Q: The target is a type II toxin-antitoxin system VapC family toxin from Hymenobacter: MSPTLLDTDTLSLLLRQQPTVDSRAYEYMQVQGVLQFSIITYYESLSGLLYRDARQQLRQFQQLVALHEIVPLTTESVAISARIEADLRSRGQSIGPTDTLIAGIALANNLQLATNNTRHFSRIEGLQLVNWTQ

The starting binder is a nanobody, numbered sequentially along its chain: QVQLVESGGGLVQAGGSLRLSCAASGYTEDIAIMGWFRQAPGKEREGVAAMYVIIDWRLYADSVKGRFTISRDKGKNTVYLQMDSLKPEDTATYYCAARDEGKDARRYSHWGQGTQVTVSS

The predicted pose of the binder on its target:
């Protein structure tokens, strides 16, 4: 399996132990060693878990943070995100700012993106998508 | 510093069940994931099941999902693999393995000697 960045929804399904996503994650880890998710996904996941006071899922999330990789924002990834946003905006097809930041991180690090929300991310040329729900 | 000892292997007829045990001893406080691997003759070693030891998160290979169950007895430092509805293709040497927590622990670093499982038709 190619190096892959997990989006926030895919990580959420993993934390809820969705069987297909769990199986893909296990297969991925046997090849790549660790899961990868962006600093943006870390923020979105943590804020959602704290808001809901979801203590069991928060413990699972904290274990994932300790054992897996968070891919940071960089000047390079943000520059890519800015070019994506400018292009999409010029076509009236803007996606949310967190989605463009996640896409920039994936592209800067030569990662494909695991997402089941292909409507937004398919607008981004050069971004390879996989869907771990299937 | 960590020793893993598998037991419970043997010969069983297809459709039968076995329960493998893995006793961990030594300095086990840093173990984050316990897993089971198997290797059939002429094949590469493959992951079968794993669980995170701090939380109840269990993962399975597609080939064993619904038939195998990983579990743990924290009081005895023992991890189990319950194998039901066994098939001849489950015949392999089964290995217990452990991964440490921490930023540099990306691989299973502790391995048992293996226990043989043979499933006859």
């Amino acid at each position: 399996m190619s190096p892959t960045l997990l989006d926030t929804d895919t990580l959420s399904l993993l934390l809820r132990q969705q069987p297909t996503v769990d199986s893909r994650a296990y297969e991925y880890m046997q090849v790549q060693g660790v899961l990868q998710f962006s600093i943006i996904t870390y923020y979105e996941s943590l804020s959602g878990l704290l808001y809901r006071d979801a203590r069991q899922q928060l413990r699972q999330f904290q274990q994932l943070v300790a054992l897996h990789e968070i891919v940071p924002l960089t000047t390079e990834s943000v520059a890519i995100s800015a070019r994506i946003e400018a292009d999409l905006r010029s076509r009236g097809q803007s996606i949310g700012p967190t989605d463009t930041l996640i896409a920039g991180i994936a592209l800067a690090n030569n990662l494909q993106l695991a997402t089941n929300n292909t409507r937004h991310f398919s607008r981004i040329e050069g971004l390879q998508l996989v869907n771990w729900t299937q | 510093q960590v020793q893993l000892v598998e037991s419970g292997g043997g010969l069983v007829q297809a459709g039968g069940s076995l329960r493998l045990s893995c006793a961990a001893s030594g300095y086990t406080e840093d173990i984050a994931i316990m897993g089971w691997f198997r290797q059939a003759p002429g094949k590469e070693r493959e992951g079968v099941a794993a669980m995170y030891v701090i939380i109840d998160w269990r993962l399975y290979a597609d080939s064993v999902k619904g038939r195998f169950t990983i579990s743990r007895d924290k009081g005895k430092n023992t991890v189990y693999l319950q194998m039901d509805s066994l098939k001849p293709e489950d015949t392999a040497t089964y290995y217990c393995a452990a991964r440490d927590e921490g930023k540099d622990a990306r691989r299973y670093s502790h391995w048992g000697q293996g226990t043989q499982v043979t499933v006859s038709s």

A: All structures and effects discussed here come from computation, not from experiment.

Q: Suppose A32G/W57F were introduced into the binder. What would happen to its predicted binding?

A: Probably little change, so the starting design remains the current lead. In CDR1, glycine gives up most of A32's contact with target L67. In CDR2, the smaller F57 keeps tryptophan's contacts with target L14 and L64, trading Q60 for L15 and Q17. Gains and losses may roughly cancel.

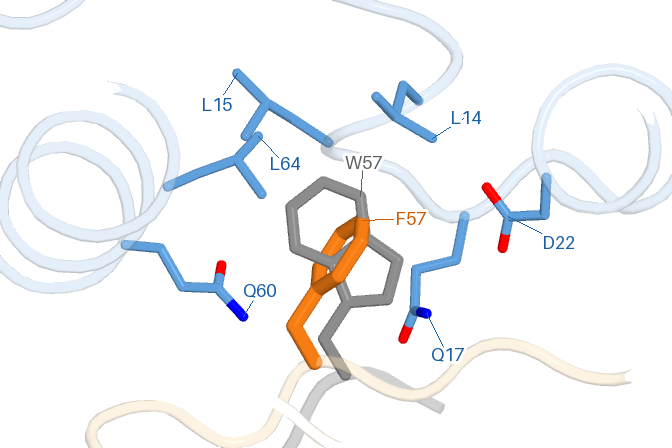
W57F beside target L14, L15, Q17, D22, Q60 and L64, with the old side chain gray, the new one orange and target residues blue. In every panel, a dashed line is a polar contact in that particular model; only those that persist from model to model count as bonds in the text.

Q: What is your verdict on A32M/G102V: a help, a hindrance, or neither?

A: A large predicted hindrance, and the pair is dropped. Binder A32 rests against target L67, while G102 in CDR3 only grazes A66 and L67. Both substitutions add bulk near that leucine and might crowd it, but no reliable complex emerges to show this.

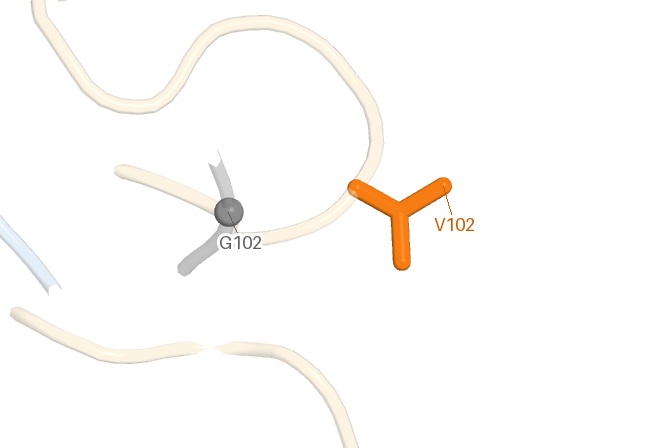
G102V laid onto the earlier design's pose, with no target residue near enough to draw.

Q: What consequence does W57F/L59G have for binding?

A: Predicted binding becomes much weaker, with no trustworthy pose, so the current lead stands. Binder L59 in CDR2 lies against D22 and Y26 on a target helix, and glycine has no side chain to fill that space. Since W57F was tolerated alongside A32G, L59G is the likelier cause.

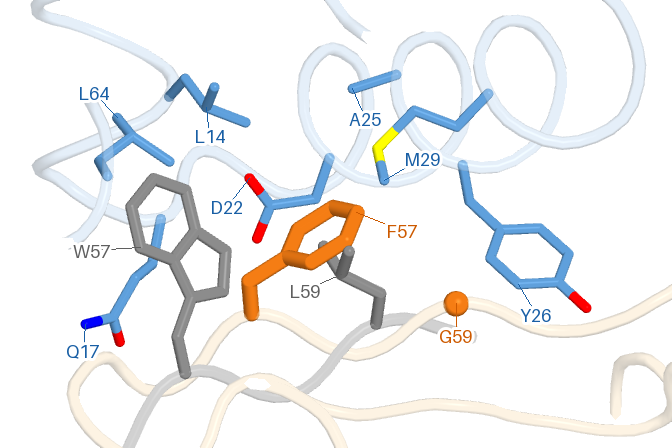
W57F/L59G with target L14, Q17, D22, A25, Y26, M29 and L64.

Q: Does I55F/L59F tend to improve or spoil binding?

A: It tends to spoil it in the predictions, and is set aside. Binder F59 keeps target D22 and Y26 and also reaches L14 and M29. In the same loop, F55 keeps target Q63 but swaps R59 and Q60 for L67. Meanwhile binder I33 loses target L67, and binder W57 loses Q60. The larger rings may make their contacts at their neighbours' expense.

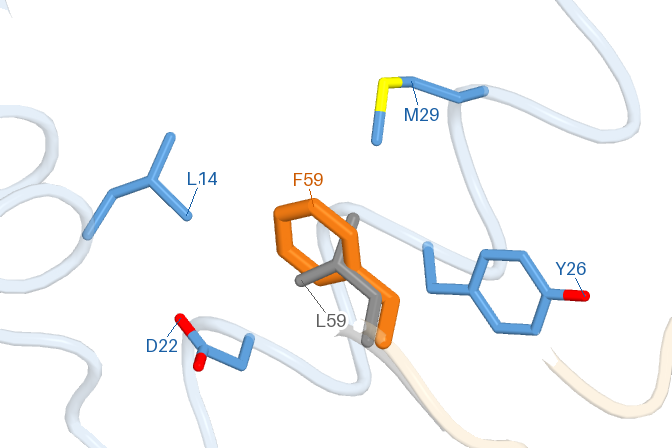
L59F among target L14, D22, Y26 and M29.

Q: Which direction does the predicted affinity move with L59Y/R106T?

A: Sharply downward, so neither is kept. Binder R106 in CDR3 lies against target V34 and forms a salt bridge with E69, which short, neutral threonine cannot reproduce. Tyrosine also puts a large ring and a hydroxyl where binder L59 meets target Y26. With the binder's placement now uncertain, either could be responsible.

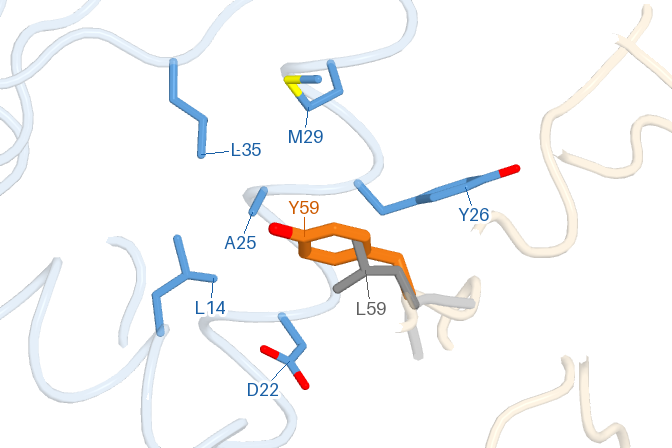
L59Y near target L14, D22, A25, Y26, M29 and L35.

Q: Suppose the binder carried I54V/W57F. What would happen?

A: Binding would likely improve, and this design becomes the current lead. Valine preserves binder I54's contact with target Q63 using one carbon fewer. Binder F57 again meets target L14, L15, Q17 and L64, a mostly hydrophobic patch suited to a phenyl ring. Binder Y52 shifts from target Q63 to L64, and binder R58 gains a backbone hydrogen bond to target Q17. W57F brought no gain with A32G, so it cannot take the credit alone.

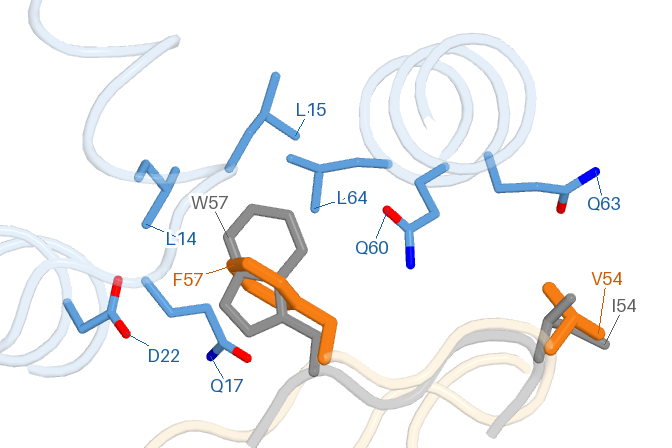
I54V/W57F with target L14, L15, Q17, D22, Q60, Q63 and L64.

Q: Is I55V/R99T a help, a hindrance, or neither?

A: A severe hindrance by prediction, leaving no convincing complex, and it is discarded. In the current lead, I55 sits against target Q60 and Q63, while R99 in CDR3 hydrogen-bonds to the backbone of target G33. Both replacements are shorter and may fall out of reach, though their effects cannot be separated.

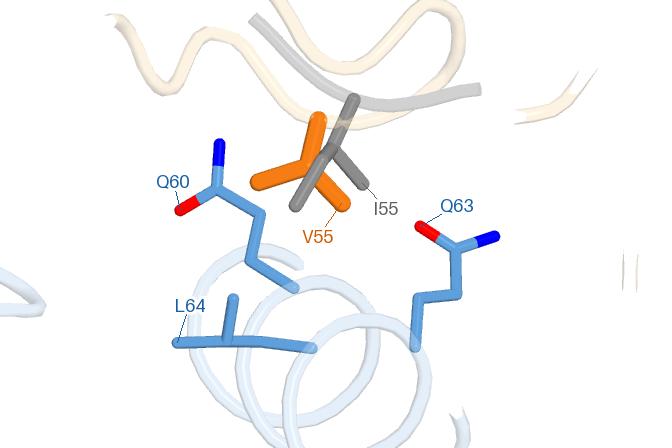
I55V beside target Q60, Q63 and L64.

Q: What does I55Y/F57Y do to binding?

A: Binding is predicted to become far weaker, and the current lead stays. Tyrosine adds a hydroxyl to binder F57's ring, which sits among target L14, L15 and L64, where a polar group could be costly to bury. It is also much bulkier than binder I55 against target Q60 and Q63. These remain guesses, as no dependable pose is found.

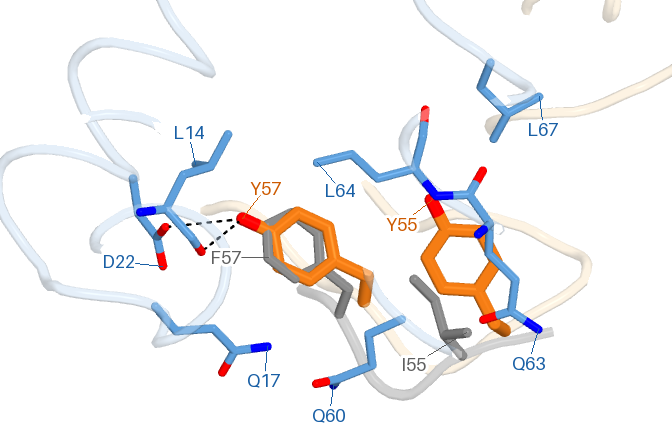
I55Y/F57Y with target L14, Q17, D22, Q60, Q63, L64 and L67.

Q: Would Y52W/F57W tend to improve binding or spoil it?

A: It is expected to spoil it badly, with no settled pose, and is not carried forward. Binder Y52 in CDR2 lies on target L64 and L67 and hydrogen-bonds to H68. Tryptophan is wider and lacks tyrosine's hydroxyl. Because the starting design accommodates W57, suspicion falls mainly on Y52W.

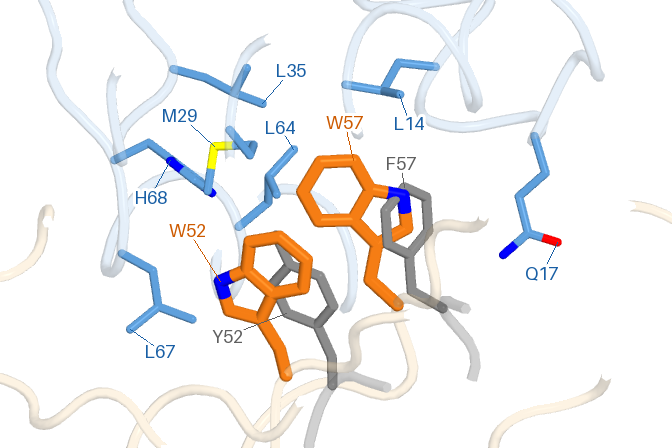
Y52W/F57W with target L14, Q17, M29, L35, L64, L67 and H68.

Q: Which way does affinity move with T28I/R107F?

A: Upward, according to the predictions, making this the current lead. Binder R107 in CDR3 has no lasting contact with the target, whereas F107 settles against target V31, Q32 and G33, where a helix runs into a loop. A flat ring plausibly covers that surface better than a flexible, charged chain. Binder position 28 in CDR1 makes no stable contact either way, though an indirect contribution is possible.

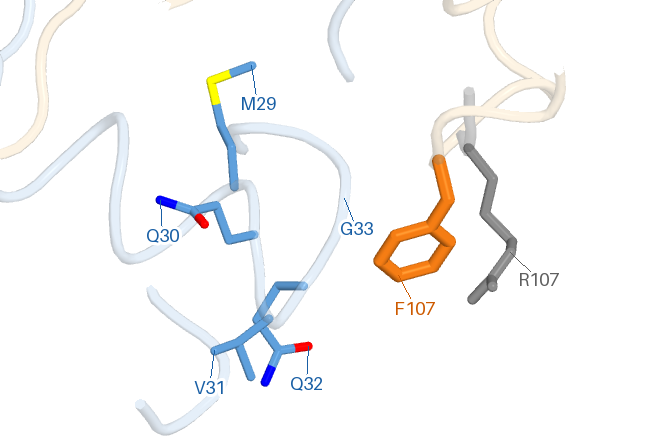
R107F beside target M29, Q30, V31, Q32 and G33.

Q: Suppose Y52L/L59V were introduced. How would binding respond?

A: It would probably weaken greatly, so both are left behind. Leucine at binder position 52 stays hydrophobic, but cannot form tyrosine's hydrogen bond to target H68. Valine at binder position 59 has less reach toward target D22 and Y26. No credible pose remains, which suggests that hydrophobic character alone is not enough for this pair.

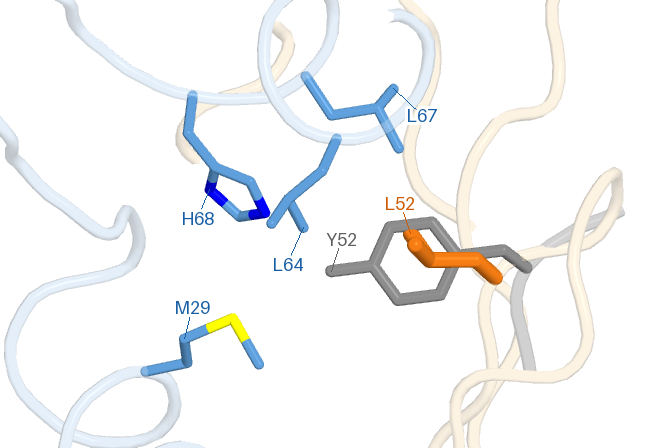
Y52L near target M29, L64, L67 and H68.

Q: Your verdict on A50R/Y52R: help, hindrance, or neither?

A: A major predicted hindrance, and the current lead is unchanged. Binder A50 in CDR2 fits against target Y26, and Y52 against target L64 and L67. Two long, positively charged side chains probably suit this close, largely nonpolar surface poorly, although the complex is too uncertain to show how.

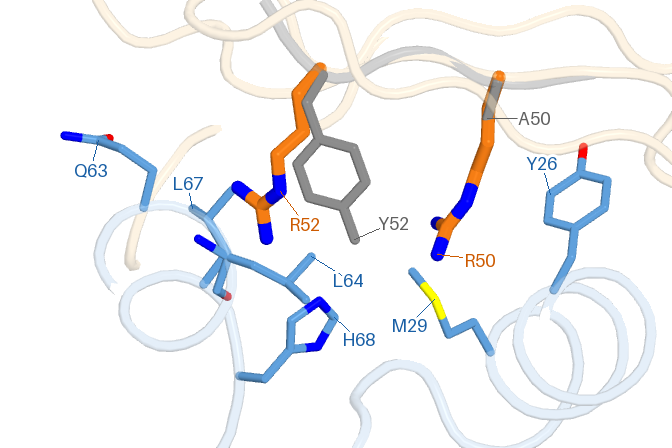
A50R/Y52R laid onto the earlier design's pose, with target Y26, M29, Q63, L64, L67 and H68.

Q: What consequence does A32G/D56G have?

A: Predicted binding becomes stronger, and this is now the current lead. Binder G32 scarcely reaches target L67, and G56 in CDR2 loses aspartate's faint contacts with target Q17 and Q60. Elsewhere, binder Y52 gains packing against target H68, and binder R99 against L67. However, binder F57 leaves target L14 and L64, and R58 loses its bond to Q17. The glycines may let the loops resettle, but the contacts do not clearly explain the gain.

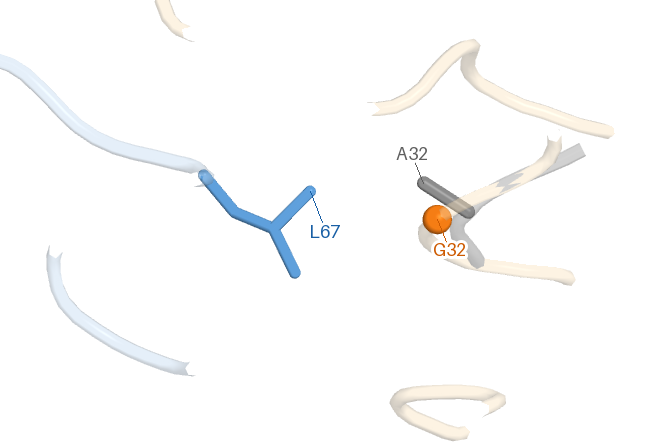
A32G next to target L67.

Q: Does F57I/F107W tend to improve or spoil binding?

A: It seems to do neither in the predictions, so both phenylalanines stay. Binder F57 now rests on target L15, Q17 and Q60, while isoleucine only brushes L15 and Q17. Binder W107 covers the same target V31, Q32 and G33 as F107. Either both substitutions are tolerated or their effects offset each other.

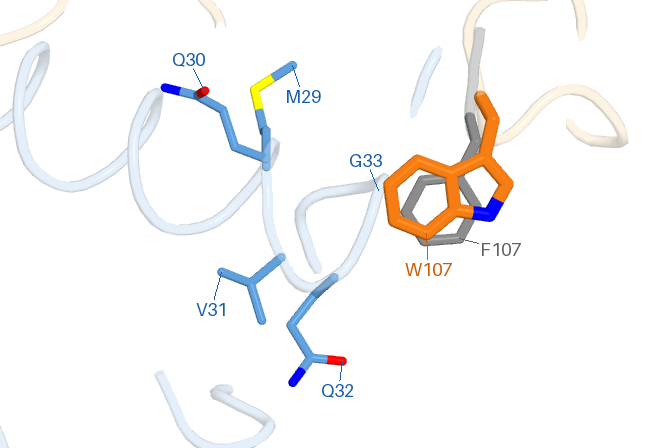
F107W beside target M29, Q30, V31, Q32 and G33.

Q: Where does the affinity go with R58T/E101S?

A: Upward, as predicted, and this design becomes the current lead. Binder position 58 in CDR2 only skims target Q17 and D22, before and after. In CDR3, E101 grazes target L67, and S101 grazes A66 as well. Two long, charged side chains become small polar ones, perhaps easier to accommodate at the rim, but such faint contacts do not explain the result.

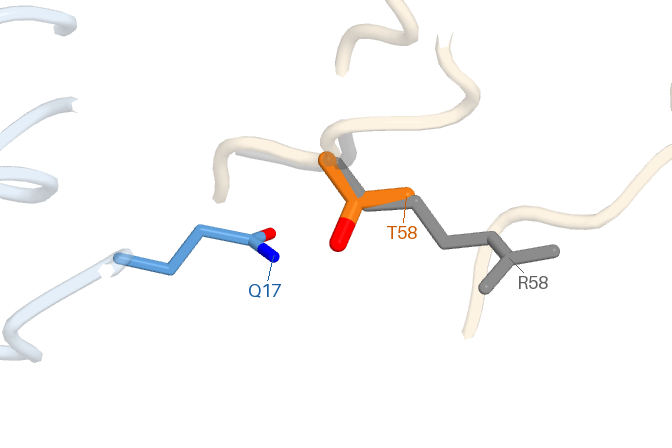
R58T near target Q17.

Q: Which design is best overall?

A: That one, which carries T28I/A32G/I54V/D56G/W57F/R58T/E101S/R107F. It has a confidently modelled interface and is predicted to bind far better than the starting design.

Its sequence is: QVQLVESGGGLVQAGGSLRLSCAASGYIEDIGIMGWFRQAPGKEREGVAAMYVVIGFTLYADSVKGRFTISRDKGKNTVYLQMDSLKPEDTATYYCAARDSGKDARFYSHWGQGTQVTVSS

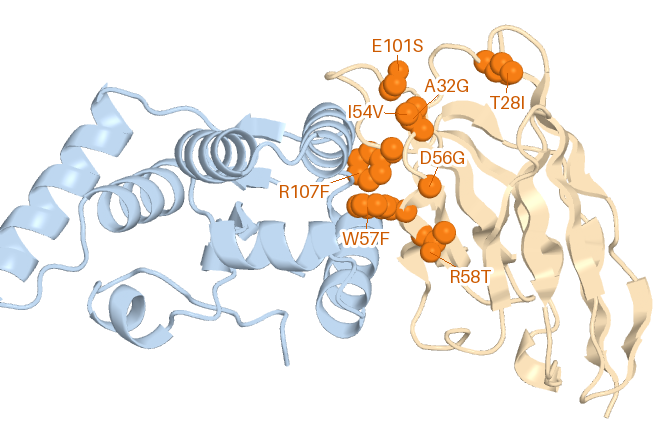
The whole final complex, with the target pale blue, the binder pale orange and side chains that differ from the start as orange spheres.

Q: What does this target want from a binder?

A: The predictions favor a closely fitted, mostly hydrophobic CDR2. That means small A50 against target Y26, Y52 on target L64 and L67 with a hydrogen bond to H68, and L59 on target D22, Y26 and M29. Binder V54 and I55 supply modest aliphatic side chains against target Q63, with I55 also reaching Q60. Position 57 is more forgiving, with phenylalanine retained against target L15, Q17 and Q60.

The framework contributes backbone hydrogen bonds from binder positions 47 to 49 to target Y26 and Q30, while binder D62 and K65 bond to target S23 and the P19 backbone. In CDR3, the favored residues are R99 bonding to the target L67 backbone, R106 pairing with target E69, and an aromatic ring at 107 over target Q32 and G33. Small residues at binder positions 32, 56, 58 and 101 accompany predicted gains.

The predictions argue against replacing binder Y52, I55 or L59, shortening R99 or R106, putting arginine at 50, or enlarging 32 and 102 together. Every substitution came in a pair, so these warnings are firmer for the combinations than for any single residue.